Designing a minibinder against a GIY-YIG domain protein

The target is a GIY-YIG domain-containing protein from Spirochaeta thermophila, possibly a single domain of the full protein.

Target sequence: MLAWYTWRPVDGIPSHRLPDTPSVYRLRLVDGTGRPVPIPRFLGIDEEGILHVGRARSIRRRLLRFHEALRRRRARHAEGKLAFFLLKNVEAFARRIEEGEWAIQYTYVCLTSPSEAKRQEEWLLKCYFKRYGELPPLNRELPHGMVRWQDLSCEGEERAQ

Starting binder, 63 residues: MTKKEAFEKLKNAENSDEYYDAYAERTRLGEIQFLKGMGFPVDDKVLEYLKADEEEMRRKYRR

The two are predicted to dock like this:
Amino acid sequence: MLAWYTWRPVDGIPSHRLPDTPSVYRLRLVDGTGRPVPIPRFLGIDEEGILHVGRARSIRRRLLRFHEALRRRRARHAEGKLAFFLLKNVEAFARRIEEGEWAIQYTYVCLTSPSEAKRQEEWLLKCYFKRYGELPPLNRELPHGMVRWQDLSCEGEERAQ
Amino acid sequence: MTKKEAFEKLKNAENSDEYYDAYAERTRLGEIQFLKGMGFPVDDKVLEYLKADEEEMRRKYRR
């Protein structure tokens, strides 16, 4: 089980003093009361509101880049083009963020190496995909090109015998 | 193609070409579902963007 940091707003990233460490991280969508916004997925509703799962060689640099891209609304070549397309071209989405009806939060886990961050990212995405039939909405590529999603199970599936 | 059919194709893919072909198509369909489910309009401009994104994705996976 990963020890996730407390969810924090992406708007505060420049002041959060993030470490320069390999990490796996998540982004989620919350409403004005801080509750996750449910996200419809193919096989069900993601009640945790997860927008994205990613990895970083440096969580500090990665999240600073995300913050800058969101602030400018102009990242043309960044991963996650759909998020920036929505901010530029779907007024209802942009307005909800700007007016505080919605907010984006992040969390992360510092890991010992980039390789471990990649393995944890792959595990989280495979588990998400198995549960919902698709990746989080801001994930566009699978961690690797293999077609077989092994017999992975999400934690918490085990019940008392 | 329905979402159920796309999911079964992806789950049953036997090689990389089948997998990425199914994945690109499913991804576009899933993005349309996402936008509609969140209450966003899916007009012609959005559809053209998603179609172009699918074509770029297919090119990226083709070797």

The site combines a helical face of the target, including Leu82, Phe85, Leu86 and Phe93, with Trp102 on a strand, the segment from Ile39 to Leu43, and a long, mostly loop stretch from Phe129 to Trp149. The binder meets it with three helices and a connecting loop. All structures and binding effects described here are predicted by computation, and none has been measured in a laboratory. Each mutant is built from and compared with the template, the best design so far. Changes are always made in the binder.

1. F34L/F40R ranks far lower than the starting design, which remains the template. Binder Phe34, in helix 2, rests on target Ile39 and Pro137, while Phe40, in the following loop, sits among target Val90, Ala92, Phe93 and Trp102. The mutant cannot be placed reliably on the target. A charged arginine probably suits that nonpolar pocket poorly, although the smaller leucine may also contribute.

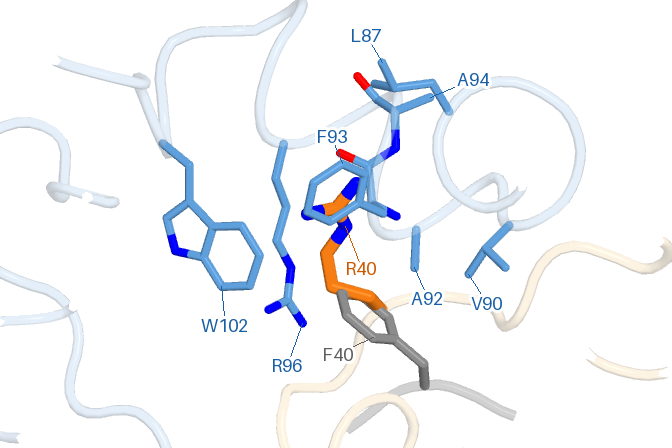
F40R overlaid on the earlier design's pose near target Val90, Ala92, Phe93 and Trp102, with the old side chain gray, the new one orange and target residues blue. Each close-up shows one of several predicted models, with close polar atoms joined by dashes; the text goes by what most predictions agree on, which may be fewer bonds.

2. Y19F/Y23H, both in helix 2, is predicted to improve binding. Binder Tyr19 touches target Leu142 and Val147; phenylalanine keeps these and adds Met146, Arg148 and Trp149. His23 preserves the tyrosine's contact with target Leu142 and its hydrogen bond to the Arg140 backbone, and also reaches Leu135. Binder Tyr20 gains a hydrogen bond to the target's Met146 backbone. The less polar ring at 19 may settle better against this loop, but the changes are not tested separately. Both enter the template.

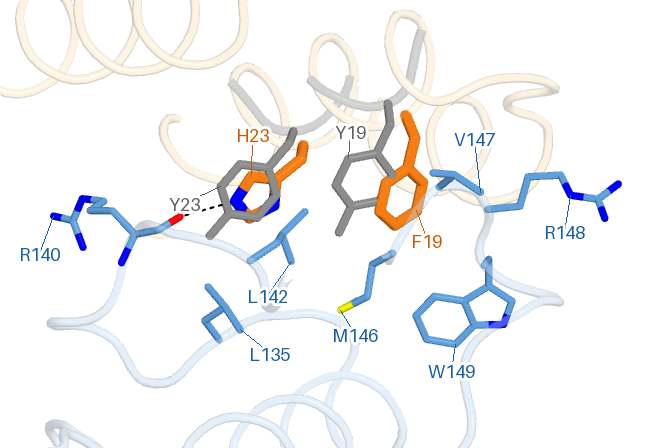
Y19F/Y23H beside target Leu135, Arg140, Leu142, Val147 and Trp149.

3. N15T/Y49F leaves predicted affinity about the same. Binder position 15, in the loop before helix 2, only grazes target Val147 with either side chain. In helix 3, Phe49 keeps the tyrosine's contact with target Phe85 and adds Leu82. The hydroxyl seems dispensable, but the template stays as it is.

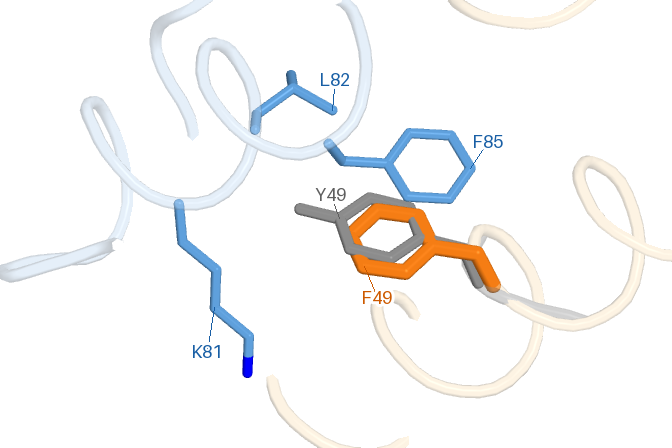
Y49F next to target Lys81, Leu82 and Phe85.

4. S16F/Y20E/G30N/Y49V underperforms in silico and is dropped. In binder helix 2, Ser16 lies against target Val147, which the bulkier phenylalanine merely brushes. Glu20 gives up the tyrosine's hydrogen bond to the target's Met146 backbone and most of its contact with Leu142. Asn30 adds a hydrogen bond to target Glu134, and Val49 still touches target Phe85, but binder His23 loses its bond to the target's Arg140 backbone. A looser hold on the long loop is a plausible cause, though no single change can be blamed.

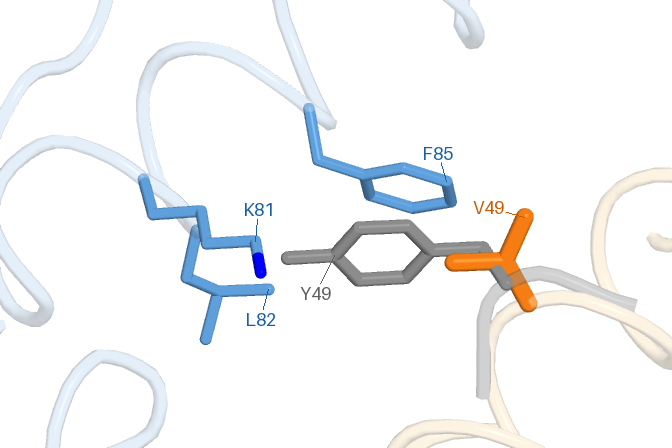
Y49V facing target Lys81, Leu82 and Phe85.

5. With K3L/D53E, predicted affinity is higher. In binder helix 1, Leu3 keeps the lysine's contact with target Phe42 but gives up a salt bridge to Glu134. In helix 3, Asp53 pairs with target Arg140, whereas the longer Glu53 pairs with both Arg140 and Lys81. A nonpolar partner for the aromatic ring and a longer reach between positive charges could each help. The pair is carried forward.

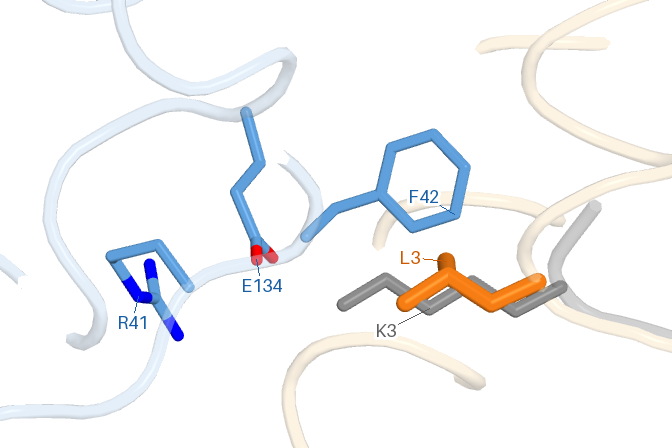
K3L near target Arg41, Phe42 and Glu134.

6. F7W/E31Q/F34H/V46M is predicted to destabilize the complex severely. Binder Phe7, in helix 1, contacts target Phe42, Gly133 and Trp149; tryptophan touches only Phe42 and Leu43. In helix 2, Gln31 trades the glutamate's salt bridge with target Arg140 for a hydrogen bond to the Pro137 backbone. His34 keeps the phenylalanine's partners and bonds to target Arg41, and Met46 in helix 3 newly reaches target Phe85 and Asn89. These gains may not repay the lost contacts and the more polar ring at 34. The template stands.

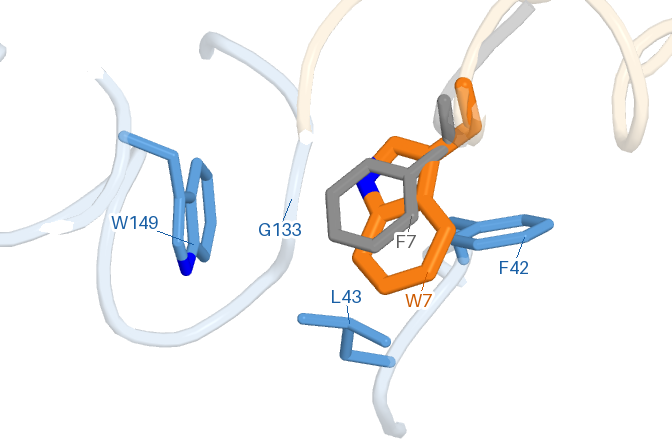
F7W among target Phe42, Leu43, Gly133 and Trp149.

7. E31L/F34W ranks lower and is not kept. Binder Leu31 exchanges the salt bridge to target Arg140 for nonpolar contact with Leu82 and Pro137. Trp34 retains target Ile39 and Pro137 and extends to Leu51 and Leu86, while binder Met38 slips off target Ile39. The new packing looks suitable, so the contacts do not clearly explain the result. Crowding between the neighboring side chains or the lost charge pair may contribute.

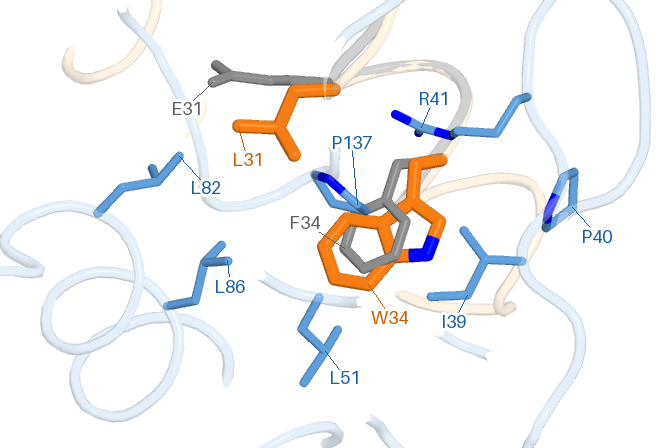
E31L/F34W with target Ile39, Leu51, Leu82, Leu86 and Pro137.

8. For N15F/Y20F, predicted affinity is much lower, so the template is retained. Unlike the asparagine, binder Phe15 lies against target Phe129, Leu142 and Trp149, but binder Phe7 and Leu10 lose their hold on that tryptophan. Phe20 keeps target Leu142 while losing Val147 and, having no hydroxyl, the hydrogen bond to the Met146 backbone. Both the missing bond and competition for Trp149 are plausible costs.

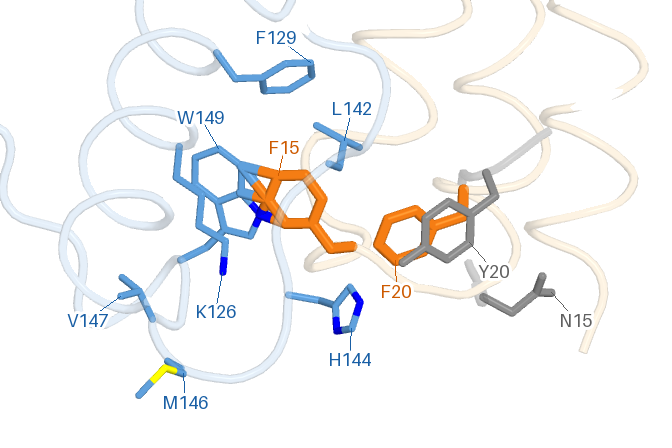
N15F/Y20F near target Phe129, Leu142, Met146, Val147 and Trp149.

9. R26L/M38L, both in helix 2, ranks about level with the template and does not replace it. Binder Arg26 forms a salt bridge with target Glu134, whereas leucine just skims Phe129 and Gly133. Leu38 keeps the methionine's contact with target Trp102 but not Ile39. New hydrogen bonds from binder Gly30 and Gln33 to target Arg41 may offset these losses, or the lost contacts may be worth little.

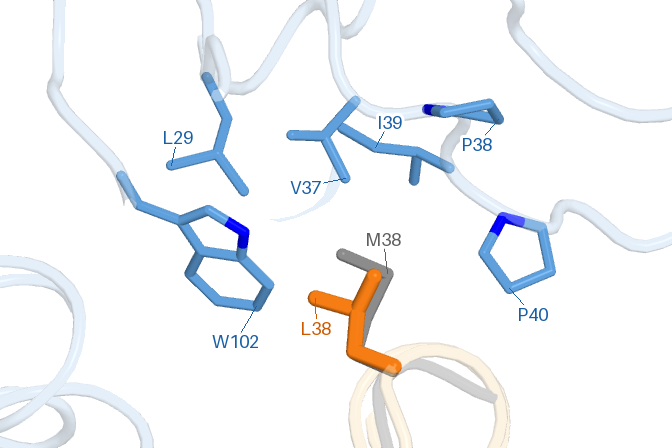
M38L beside target Ile39, Pro40 and Trp102.

10. N15I/F40W is predicted to impair binding greatly and is set aside. The template's Asn15 hardly meets target Val147, while its Phe40 occupies the pocket of target Val90, Ala92, Phe93 and Trp102. No dependable binding pose emerges for the mutant. Tryptophan preserves aromatic character but may be too large for the pocket, although an effect of Ile15 cannot be excluded.

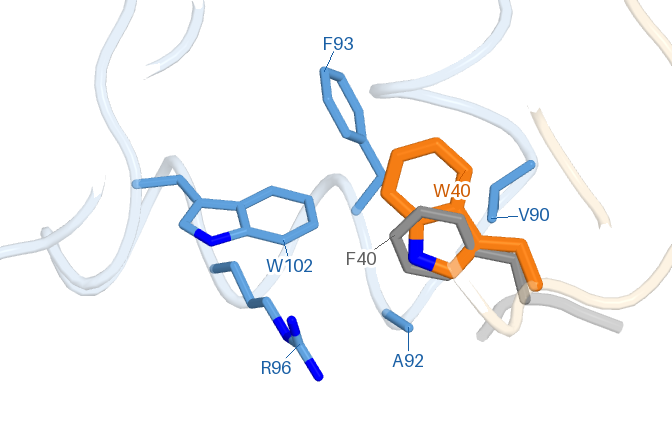
F40W at target Val90, Ala92, Phe93 and Trp102.

11. L3K/F7I/N15I/K60R underperforms by a wide margin in silico, and none of it is kept. Binder Lys3 still touches target Phe42, adding a bond to its backbone and contact with Leu43. Ile7 reaches only target Leu43, losing Phe42, Gly133 and Trp149. Ile15 now meets target Trp149, while binder Leu10 and Lys11 leave it. In helix 3, Arg60 keeps the lysine's salt bridge to target Glu141. Disturbed packing along helix 1 seems the likeliest cause. Since a pose survives with Ile15, Trp40 becomes the stronger suspect in mutant 10.

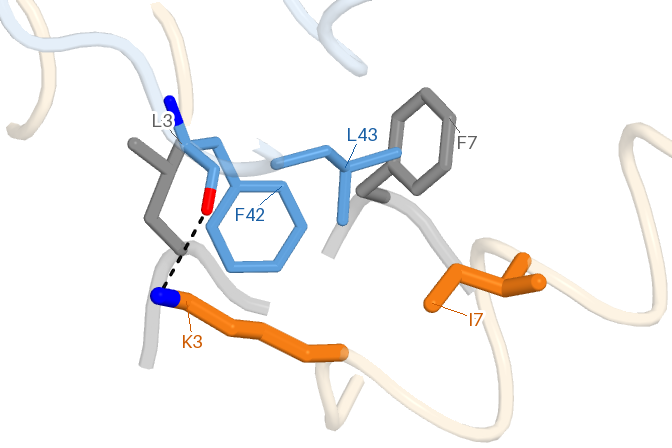
L3K/F7I near target Phe42 and Leu43, with the old binder overlaid on the new pose.

12. L3H/Y49R is predicted to destabilize the complex, leaving the template in place. Binder His3 keeps the leucine's contact with target Phe42 and adds Glu134, and Arg49 lies on target Phe85 as the tyrosine does. Binder Tyr20 loses target Val147, but the contacts alone explain little. Both new side chains may be too polar for their aromatic partners, and arginine brings positive charge toward target Lys81 and Arg140.

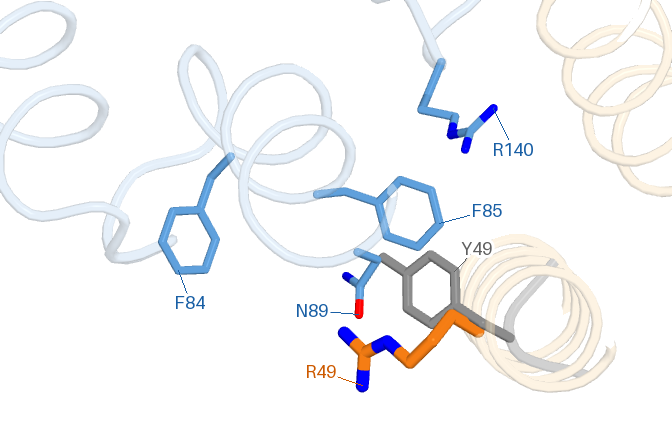
Y49R near target Phe84, Phe85, Asn89 and Arg140.

13. F7L/F40D ranks far below the template and is discarded. It removes the binder ring that spans target Phe42, Gly133 and Trp149, along with the ring in the pocket beside target Phe93 and Trp102. Its position on the target is too uncertain to assign new contacts. Burying aspartate among nonpolar residues should be costly, and leucine may not cover the surface that Phe7 does.

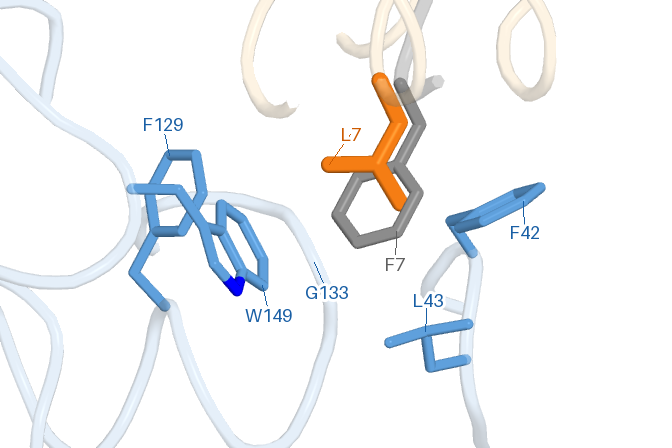
F7L with target Phe42, Leu43, Gly133 and Trp149.

14. F34W/Y49F outperforms the template in silico and takes its place. Binder Trp34 keeps target Pro137 and exchanges Ile39 for Leu82 and Leu86. Phe49 spreads from target Phe85 to Lys81 and Leu82, and binder Glu31 gains packing against target Pro137 and Arg140. The two rings may together cover the target's helical face more fully. Neither gives a gain with its earlier partner, in mutants 3 and 7, so their value appears to depend on context.

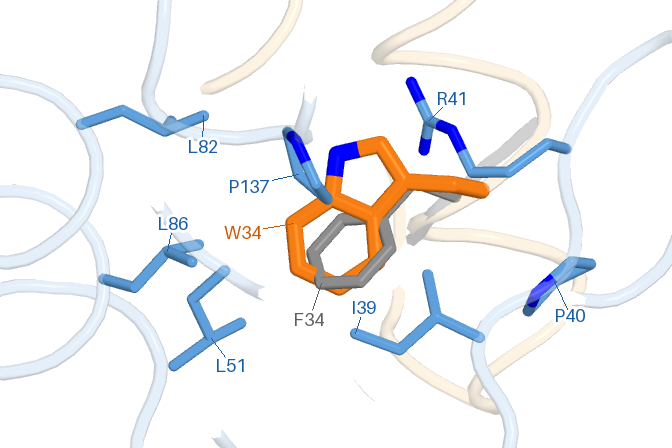
F34W among target Ile39, Leu82, Leu86 and Pro137.

15. R26L/E31L has essentially no effect on predicted affinity and is not adopted. The binder loses the salt bridges from Arg26 to target Glu134 and from Glu31 to target Arg140. Instead, Leu26 rests on target Phe129 and Leu31 on Leu82 and Pro137, while binder Tyr20 adds hydrogen bonds to the target backbone at Pro143 and Gly145. The exchange seems roughly even, which argues against the lost Glu31 bridge alone explaining mutant 7.

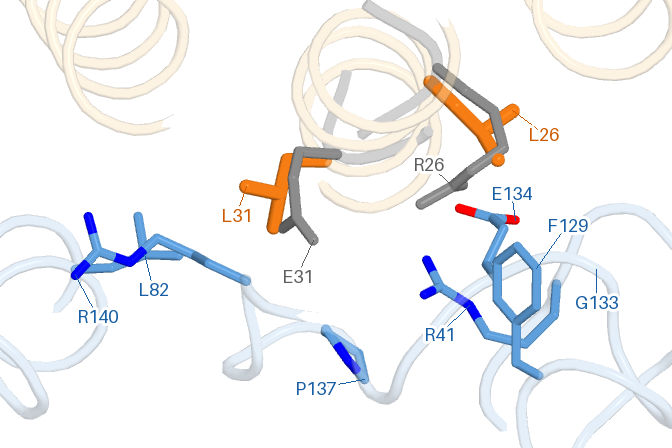
R26L/E31L near target Leu82, Phe129, Glu134, Pro137 and Arg140.

16. K4R/R26L/K36E/M57L is predicted to stabilize the complex and becomes the template. In binder helix 1, Arg4 lies on target Phe42 as the lysine does. Leu26 gives up the salt bridge and only brushes target Gly133 and Glu134, and position 36 in helix 2 has no lasting target contact before or after. In helix 3, Leu57 extends the methionine's contact with target Arg140 to Glu141. Binder Tyr20 again bonds to the target backbone at Pro143 and Gly145, while His23 loses its bond to Arg140. Both earlier mutants with R26L are neutral, so the other changes probably contribute, but none is isolated.

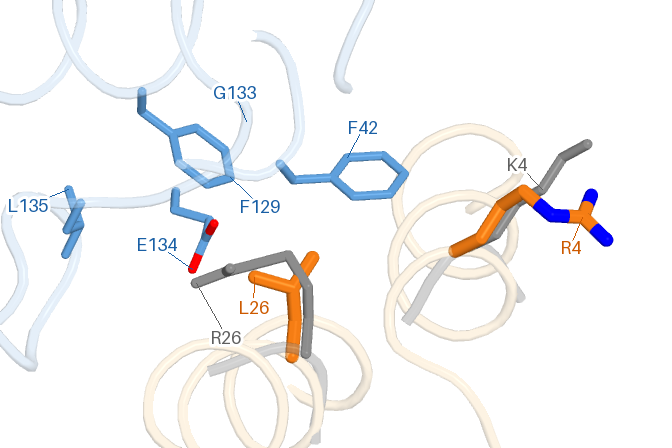
K4R/R26L near target Phe42, Gly133 and Glu134.

Mutant 16 is the best design overall. It ranks far higher than the start, has a confidently predicted interface, and carries K3L/K4R/Y19F/Y23H/R26L/F34W/K36E/Y49F/D53E/M57L.

Final sequence: MTLREAFEKLKNAENSDEFYDAHAELTRLGEIQWLEGMGFPVDDKVLEFLKAEEEELRRKYRR

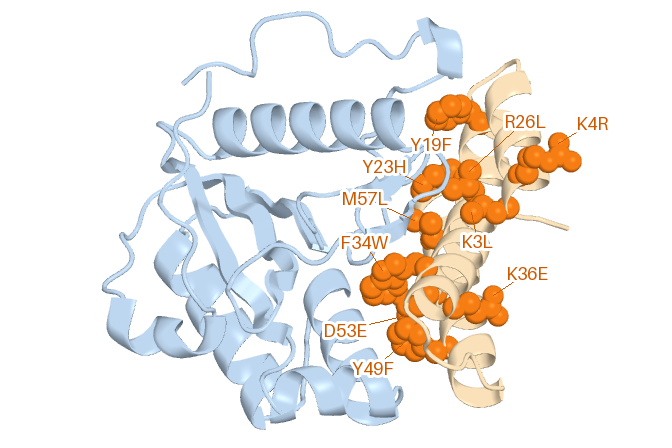
The whole final complex, with the target pale blue, the binder pale orange and side chains that differ from the start as orange spheres.

For this target, the predictions favor a binder built around aromatic side chains of well-matched size. Binder Phe40 fills the pocket of target Val90, Ala92, Phe93 and Trp102, and Phe7 spans target Phe42 and Trp149, supported by Leu3 and Leu10. Binder Trp34 and Phe49 are favored as a pair against the helical face around target Phe85 and Leu86. Along the target's long loop, the favored binder residues are Phe19 for packing, the compact His23 beside it, and Tyr20 for hydrogen bonds to the backbone. Binder Glu53 supplies an acid long enough to reach target Lys81 and Arg140, with Leu57 packing nearby, while the salt bridges from binder positions 26 and 31 appear negotiable.

The predictions disfavor replacing binder Phe7, Tyr20 or Phe40, placing large nonpolar residues at 15, returning to polar residues at 3, and giving up the aromatic ring at 49. Every such mutant also carries other changes, so these cautions remain inferences from combinations.